# Nanobody design against an Actinomycetes SnoaL-like domain-containing protein

Target sequence: MTPSEIFDSMRARWLANLPTCEADSLADDVVIETPFAAPGRPTRTEGKQRVLEYTQAGRAVFPVRFDDCRNVVVHETADPEVIVVEYELVGTHTATGVTASAPFIGVLRTRDGKLAHWREYQHTLAIAQAVGQA

Starting nanobody, numbered sequentially along the chain: QVQLVESGGGVVQAGGSLRLSCAASGSTLSKYPNAWYRQAPGNVRRLVAAINERYGIINYEDSVRGRFTISRDNAENTVSLQMNSLKPEDTAIYYCNVLDLEYWGDPPIESWGQGTQVTVSS

Structure prediction before any mutation:
């Protein structure tokens, strides 16, 4: 899969309220980074088992159901295995029914058709407001 | 440091039931979401059931939905997994953990207990 096809799969999975990643789409040494994570939160998750645990947990207990992933802009790079993608996730809080959105930038790298690295720059304040408004 | 002790595993015939229990020390379970994971031989550890009482969320892996029930006893600081209609495919080591989540989901804490073995014979 290309990096853009990997992102399209992630987007489809978010909108189906599924974990972001499947095991078969991940390199064994995959890395996820979240450089803007709130203080005290991990900014780096390494390895296929840890990444699967991470993305499963996020869908299992996060109090927001995703309604849309919009304003998607894919920037191709000189490396065909790397893209930069801008996107906005729209979600509804499962307890309050309040809808909110947050913008993101993701840098995705593939290797041998599998996700090898995903660095997601999150709008941490918007996310915190969306989950804390309950 | 959070320490987790799983118990209640054993050998059971297909169609039988088991109740797993997880006790935590070094943290109060009610402050965080909790989950049960399982790991069959040769496979990665995968989430089976999760509970986030703060937001009224309970979720299950599709293969166990309707057969397994996660619950939490805040007075005893334990989380449990009632497993009914067990199948040979449920054979695995079962682990509990604390999920330190506020945003898109953080991984479980890196410290795992020893787990509890569940073996379902046909």
């Amino acid at each position: 899969m290309t990096p853009s096809e990997i992102f399209d799969s992630m987007r489809a999975r978010w909108l189906a309220n599924l974990p972001t990643c499947e095991a078969d789409s991940l390199a064994d040494d995959v890395v996820i980074e979240t450089p803007f994570a709130a203080p005290g939160r991990p900014t780096r998750t390494e390895g296929k088992q840890r990444v699967l645990e991470y993305t499963q947990a996020g869908r299992a207990v996060f109090p927001v159901r995703f309604d849309d992933c919009r304003n998607v802009v894919v920037h191709e790079t000189a490396d065909p295995e790397v893209i930069v993608v801008e996107y906005e996730l729209v979600g509804t809080h499962t307890a309050t029914g309040v809808t909110a959105s947050a913008p993101f930038i993701g840098v995705l790298r593939t290797r041998d058709g599998k996700l090898a690295h995903w660095r997601e720059y999150q709008h941490t304040l918007a996310i915190a407001q969306a989950v804390g408004q309950a | 440091q959070v320490q987790l002790v799983e118990s209640g595993g054993g050998v059971v015939q297909a169609g039988g039931s088991l109740r797993l229990s997880c006790a935590a020390s070094g943290s109060t379970l009610s402050k965080y979401p909790n989950a049960w994971y399982r790991q069959a031989p040769g496979n990665v550890r995968r989430l089976v059931a999760a509970i986030n009482e703060r937001y009224g969320i309970i979720n299950y892996e599709d293969s166990v939905r309707g057969r397994f029930t996660i619950s939490r006893d805040n007075a005893e600081n334990t989380v449990s997994l009632q497993m009914n209609s067990l199948k040979p495919e449920d054979t695995a080591i079962y682990y509990c953990n604390v999920l330190d989540l506020e945003y898109w989901g953080d991984p479980p804490i890196e410290s795992w207990g020893q787990g509890t073995q569940v073996t379902v014979s046909s």

All structures were computed rather than measured, as was every judgement of whether an edit helped, hurt or left binding alone.

## Trial 1: L99E

L99E was predicted to weaken binding relative to the template, the best design so far. In the binder's CDR3, L99 had rested against the target's A57 and V61, whereas the variant could not be placed reliably. These nonpolar helix residues probably offered a charged side chain nothing in return for shedding its water.

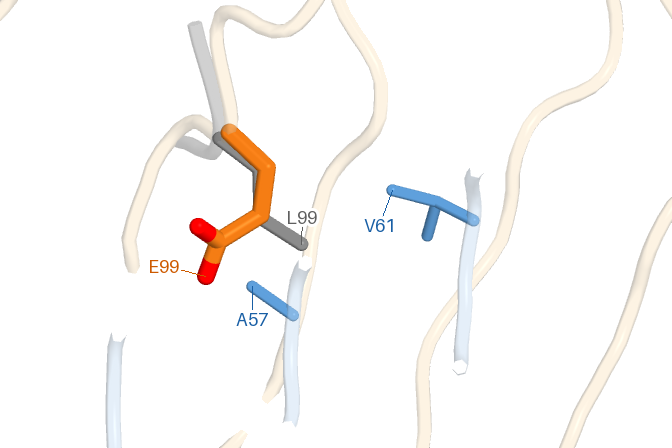
L99E near target A57 and V61, with the old side chain gray, the new one orange and target residues blue. Dashes in these pictures mark polar contacts in a single prediction; some don't hold up in repeat predictions, and the text doesn't count them.

## Trial 2: L99F

With L99F, predicted affinity rose, and the variant became the template. F99 touched the same target residues, A57 and V61, and its larger nonpolar surface may have covered them better. The binder's framework also gained contacts with target E53, through Y37 and W112, although binder D106 lost its salt bridge to target R41.

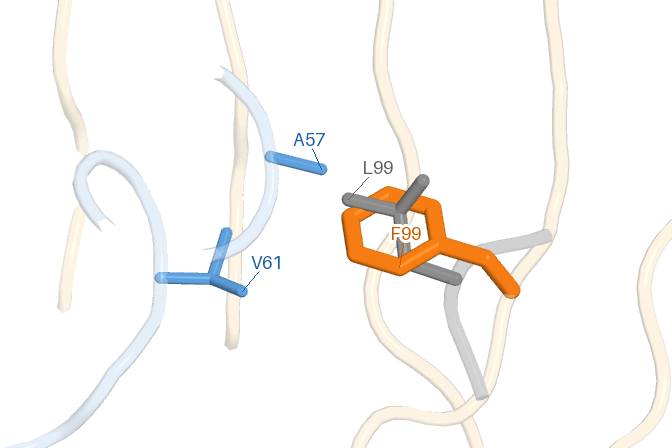
L99F beside target A57 and V61.

## Trial 3: N59I

N59I was expected to hurt and was dropped. In CDR2, the binder's N59 had lain against target A60 and hydrogen-bonded to its backbone. An isoleucine side chain cannot make that bond, which may explain why the modelled binding mode became uncertain.

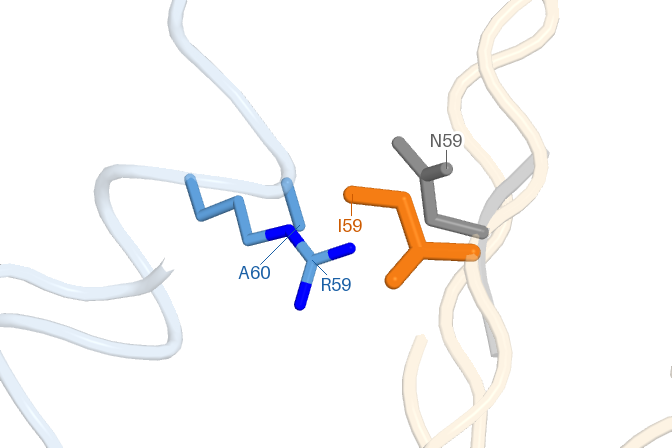
N59I with target R59 and A60.

## Trial 4: P108L

P108L ranked level with the template and was not kept. The CDR3 proline had touched target R41 and P42; leucine retained P42 and formed a backbone-to-backbone hydrogen bond with target G40, which proline's nitrogen cannot donate. Binder Y55 meanwhile lost its hydrogen bond to the backbone of target V131, perhaps cancelling the gain.

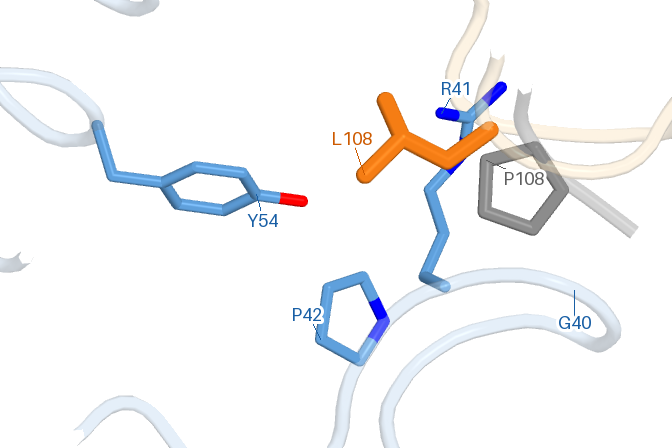
P108L with target G40, R41, P42 and Y54.

## Trial 5: Y103G+W104F

Y103G+W104F left predicted affinity about unchanged, so the template stayed. In CDR3, Y103 had contacted target F62, I127, A128 and Q133, and W104 had touched target A38 and T124. The glycine only grazed the target, and the phenylalanine found no consistent partner. The contacts did not explain why these losses cost so little.

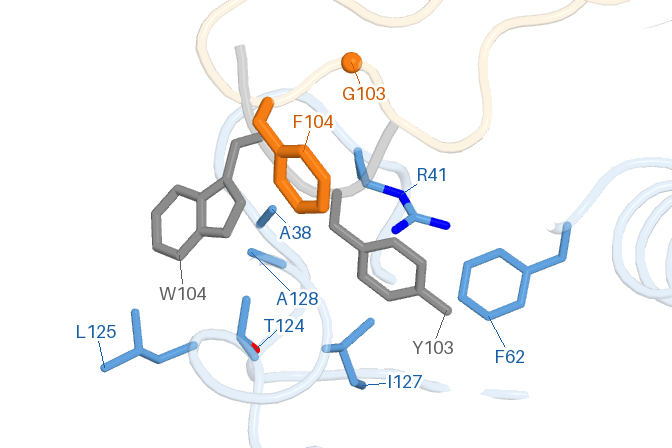
Y103G+W104F with target residues including A38, F62, T124 and I127.

## Trial 6: D106Y

D106Y was expected to make a much stronger binder and was carried forward. The CDR3 aspartate had held target R41 through a backbone hydrogen bond; tyrosine instead lay against target T34, F36, A37 and Q122. Binder W104 also gained contacts with target W14 and R59 and a backbone hydrogen bond to target Q122. The benefit may therefore have come from reseating the loop as well as from the new ring.

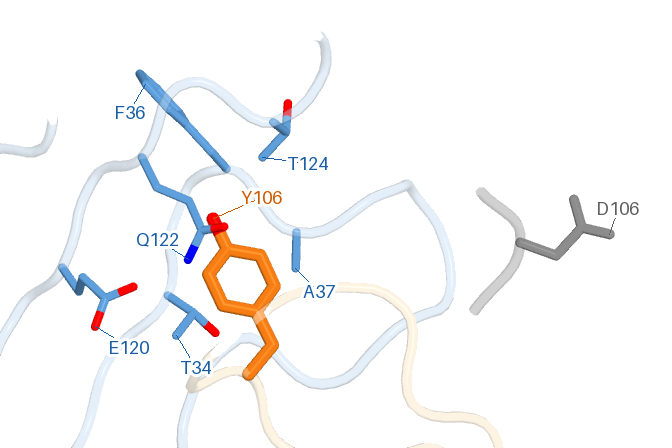
D106Y with target T34, F36, A37 and Q122, the old binder laid onto the new pose.

## Trial 7: W104P+Y106E

W104P+Y106E was predicted to preserve binding and was not adopted. Binder W104 had reached target W14, R59, F62, F66 and Q122, of which proline kept only F62. Binder E106 exchanged the tyrosine's packing for a salt bridge with target R41. One edit may have offset the other, but the pair together showed that neither aromatic ring was indispensable in the model.

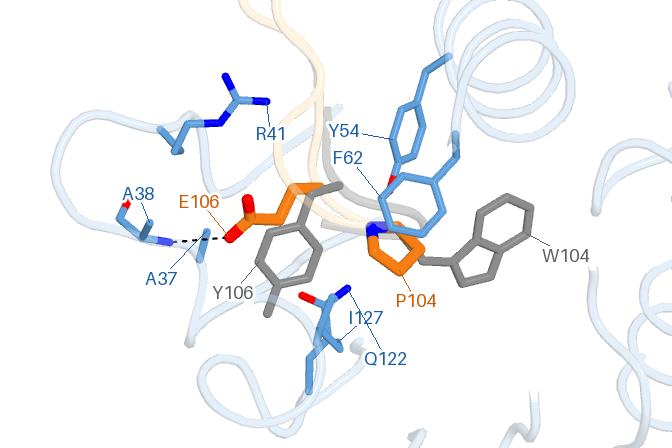
W104P+Y106E with target residues including R41, F62 and Q122.

## Trial 8: D100H

Predicted affinity fell sharply with D100H, which was discarded. In CDR3, D100 had formed a salt bridge and a backbone hydrogen bond with target R41. Histidine still touched and hydrogen-bonded to that arginine but lacked the negative charge, suggesting that the ion pair mattered. Binder Y103 also slipped off target T124, I127 and A128.

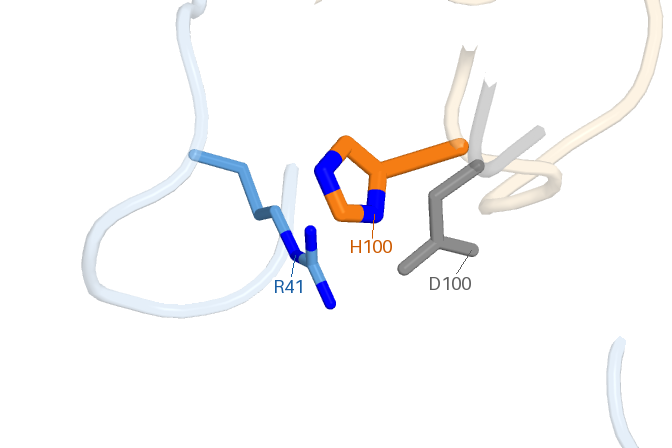
D100H beside target R41.

## Trial 9: Y55N

Y55N ranked far lower and was set aside. The binder's CDR2 tyrosine had leaned on target P63 and H93, and the variant had no dependable placement. Asparagine was probably too short and polar to replace an aromatic face against those two rings.

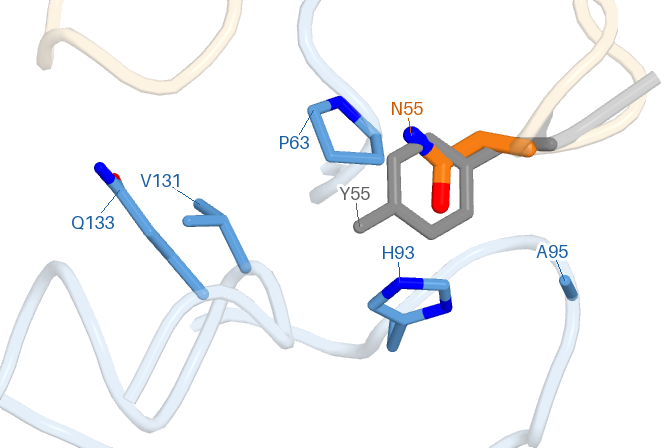
Y55N with target P63, H93 and V131.

## Trial 10: I51M+P107I

I51M+P107I was predicted to weaken binding greatly, leaving the template in place. Binder position 51, in CDR2, hardly reached target V61 with either side chain. In CDR3, P107 had contacted target T34, P42 and Y54, but isoleucine kept only P42, and the binder shifted on the target. Losing proline's backbone constraint was a plausible cause, though the two edits were not separated.

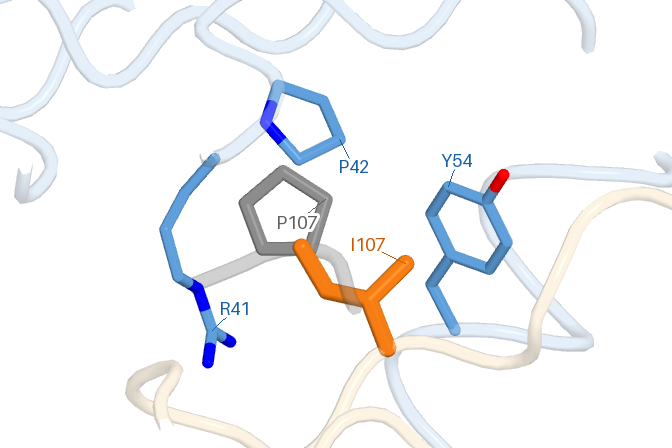
P107I with target R41, P42 and Y54, the old binder laid onto the new pose.

## Trial 11: L101F+W104P

L101F+W104P was expected to help and gave the next template. In CDR3, L101 had only brushed target G58 and V61, whereas F101 settled against both and against target F62. Binder P104 gave up most of the tryptophan's contacts and sat on target G58 and F62. Binder Y103 moved from target T124 and A128 to F62, F66 and L89, partly taking over from the tryptophan. The rearranged loop seemed to fit this hydrophobic patch better, but neither edit could be credited alone.

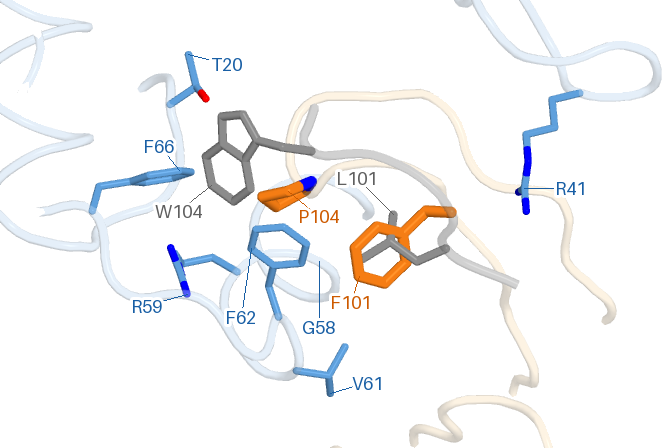
L101F+W104P with target residues including G58, V61, F62 and F66.

## Trial 12: I51D

I51D ranked lower and was not retained. Binder position 51 had minimal contact with target V61 before and after, so direct contacts did not explain the result. The charge may have disturbed the nanobody's own packing beneath CDR2. Farther away, binder Y106 lost a hydrogen bond to target E120.

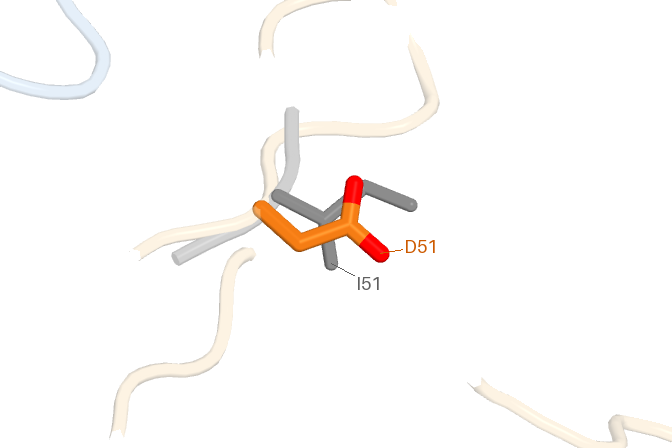
I51D, with no target residue close enough to be drawn.

## Trial 13: I109E

I109E was expected to give a much weaker binder and was rejected. The CDR3 isoleucine had rested on target R41 and P42; glutamate instead formed a salt bridge with target R50. The binder shifted, breaking its D100 salt bridge to target R41 and its F99 contact with target V61. The new ion pair apparently could not repay those losses.

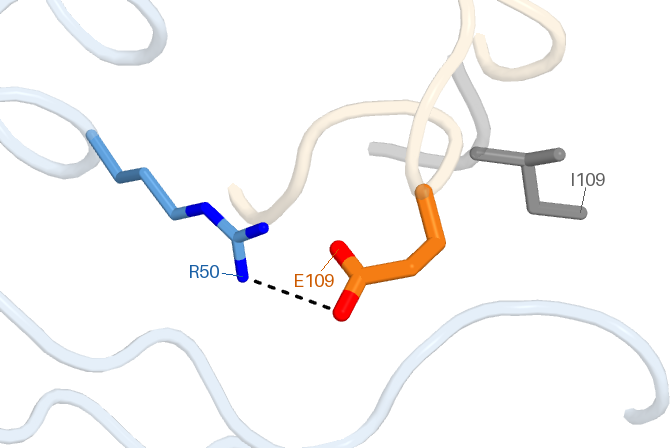
I109E with target R50, the old binder laid onto the new pose.

## Trial 14: P104T

P104T lowered predicted affinity, so proline stayed. Both binder residues touched target G58 and F62, but with threonine, binder Y103 lost target L89 and binder Y106 lost target E120. In this version of CDR3, proline may have helped to position its neighbours.

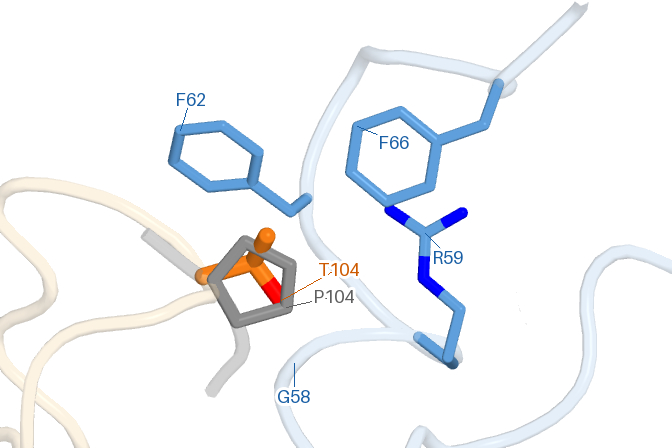
P104T with target G58, R59, F62 and F66.

## Trial 15: Y106D

Y106D was predicted to strengthen binding and was kept, restoring the starting residue. Binder Y106 had touched target T34, E120 and Q122 and hydrogen-bonded to E120. Aspartate hydrogen-bonded to Q122 instead, despite lying near the like charge of E120. Binder Y103 gained a contact with target Q122, and binder P107 with target R44. The contrast with trial 6 suggested that the preference here depended on the surrounding loop, since remodelled by L101F+W104P.

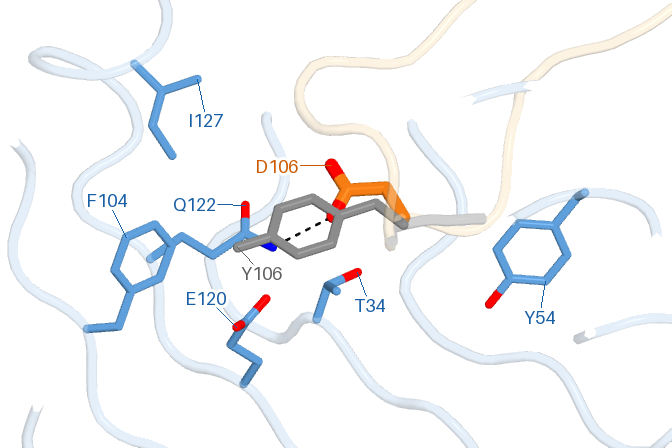
Y106D with target residues including T34, E120 and Q122.

## Trial 16: N52G+P108T

N52G+P108T ranked far below the template and was dropped. In CDR2, binder N52 had touched target V61 and hydrogen-bonded to its backbone, while binder P108 had rested on target Y54. No convincing complex emerged for the variant. Since position 108 had tolerated leucine earlier, losing the asparagine was the likelier cause, though this was not tested alone.

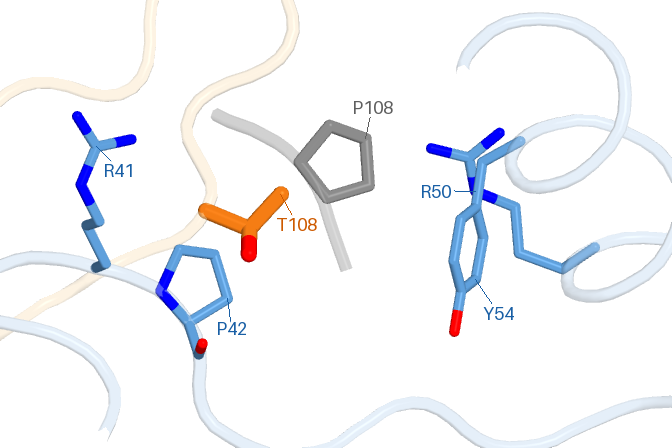
P108T with target R41, P42, R50 and Y54, the variant laid onto the earlier design's pose.

## Trial 17: D100G

D100G caused a large fall in predicted affinity and was not kept. The salt bridge from binder D100 to target R41 disappeared, and glycine made no lasting contact. The binder shifted, its Y55 losing target H93 and V131 and its F101 losing target F62. Together with D100H, this pointed to the aspartate as an anchor for the loop.

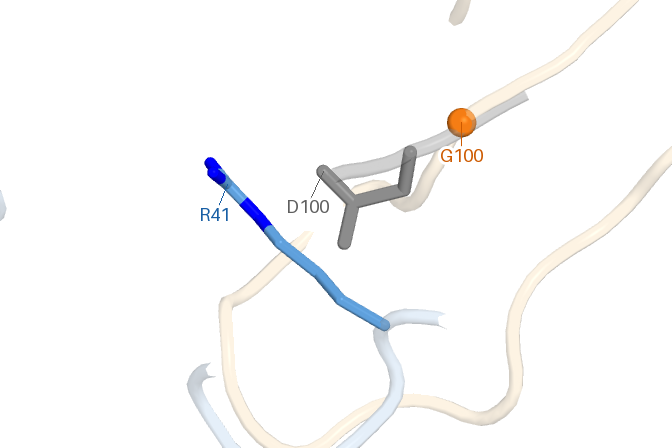
D100G beside target R41.

## The final design

The best design came from trial 15 and differed from the start by L99F+L101F+W104P. It was expected to be a much stronger binder, and its interface was predicted with confidence.

Final sequence: QVQLVESGGGVVQAGGSLRLSCAASGSTLSKYPNAWYRQAPGNVRRLVAAINERYGIINYEDSVRGRFTISRDNAENTVSLQMNSLKPEDTAIYYCNVFDFEYPGDPPIESWGQGTQVTVSS

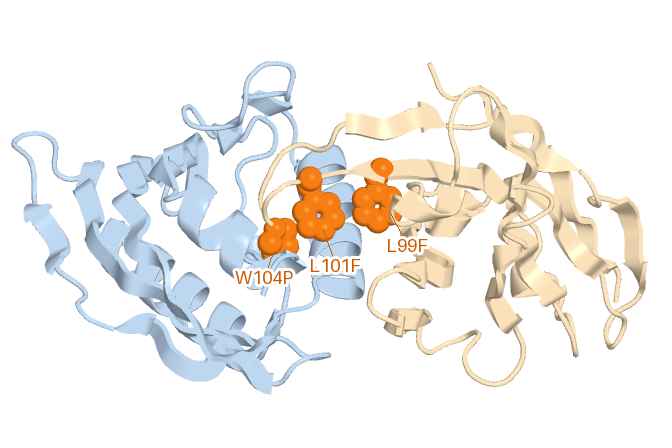
The final complex, with the target pale blue, the binder pale orange and side chains that differ from the start as orange spheres.

## What the predictions favored

The predictions favored nonpolar cover for the target's A57, G58, V61 and F62, supplied by binder F99 and F101 alongside P104. They also favored a negative charge at binder position 100 facing target R41, with hydrophobic I109 against target R41 and P42. In CDR2, they supported aromatic Y55 against target P63 and H93, and asparagines at 59 and, less certainly, 52 to hydrogen-bond with the target's backbone.

Binder positions 103, 104 and 106 were best judged together, since the value of large rings there varied with the rest of the loop. Position 108 accepted leucine, while P107 seemed safer left alone. The changes to avoid were acidic replacements for the binder's hydrophobic residues at 51, 99 and 109, and any that removed the D100 charge, the Y55 ring or the N59 hydrogen bond.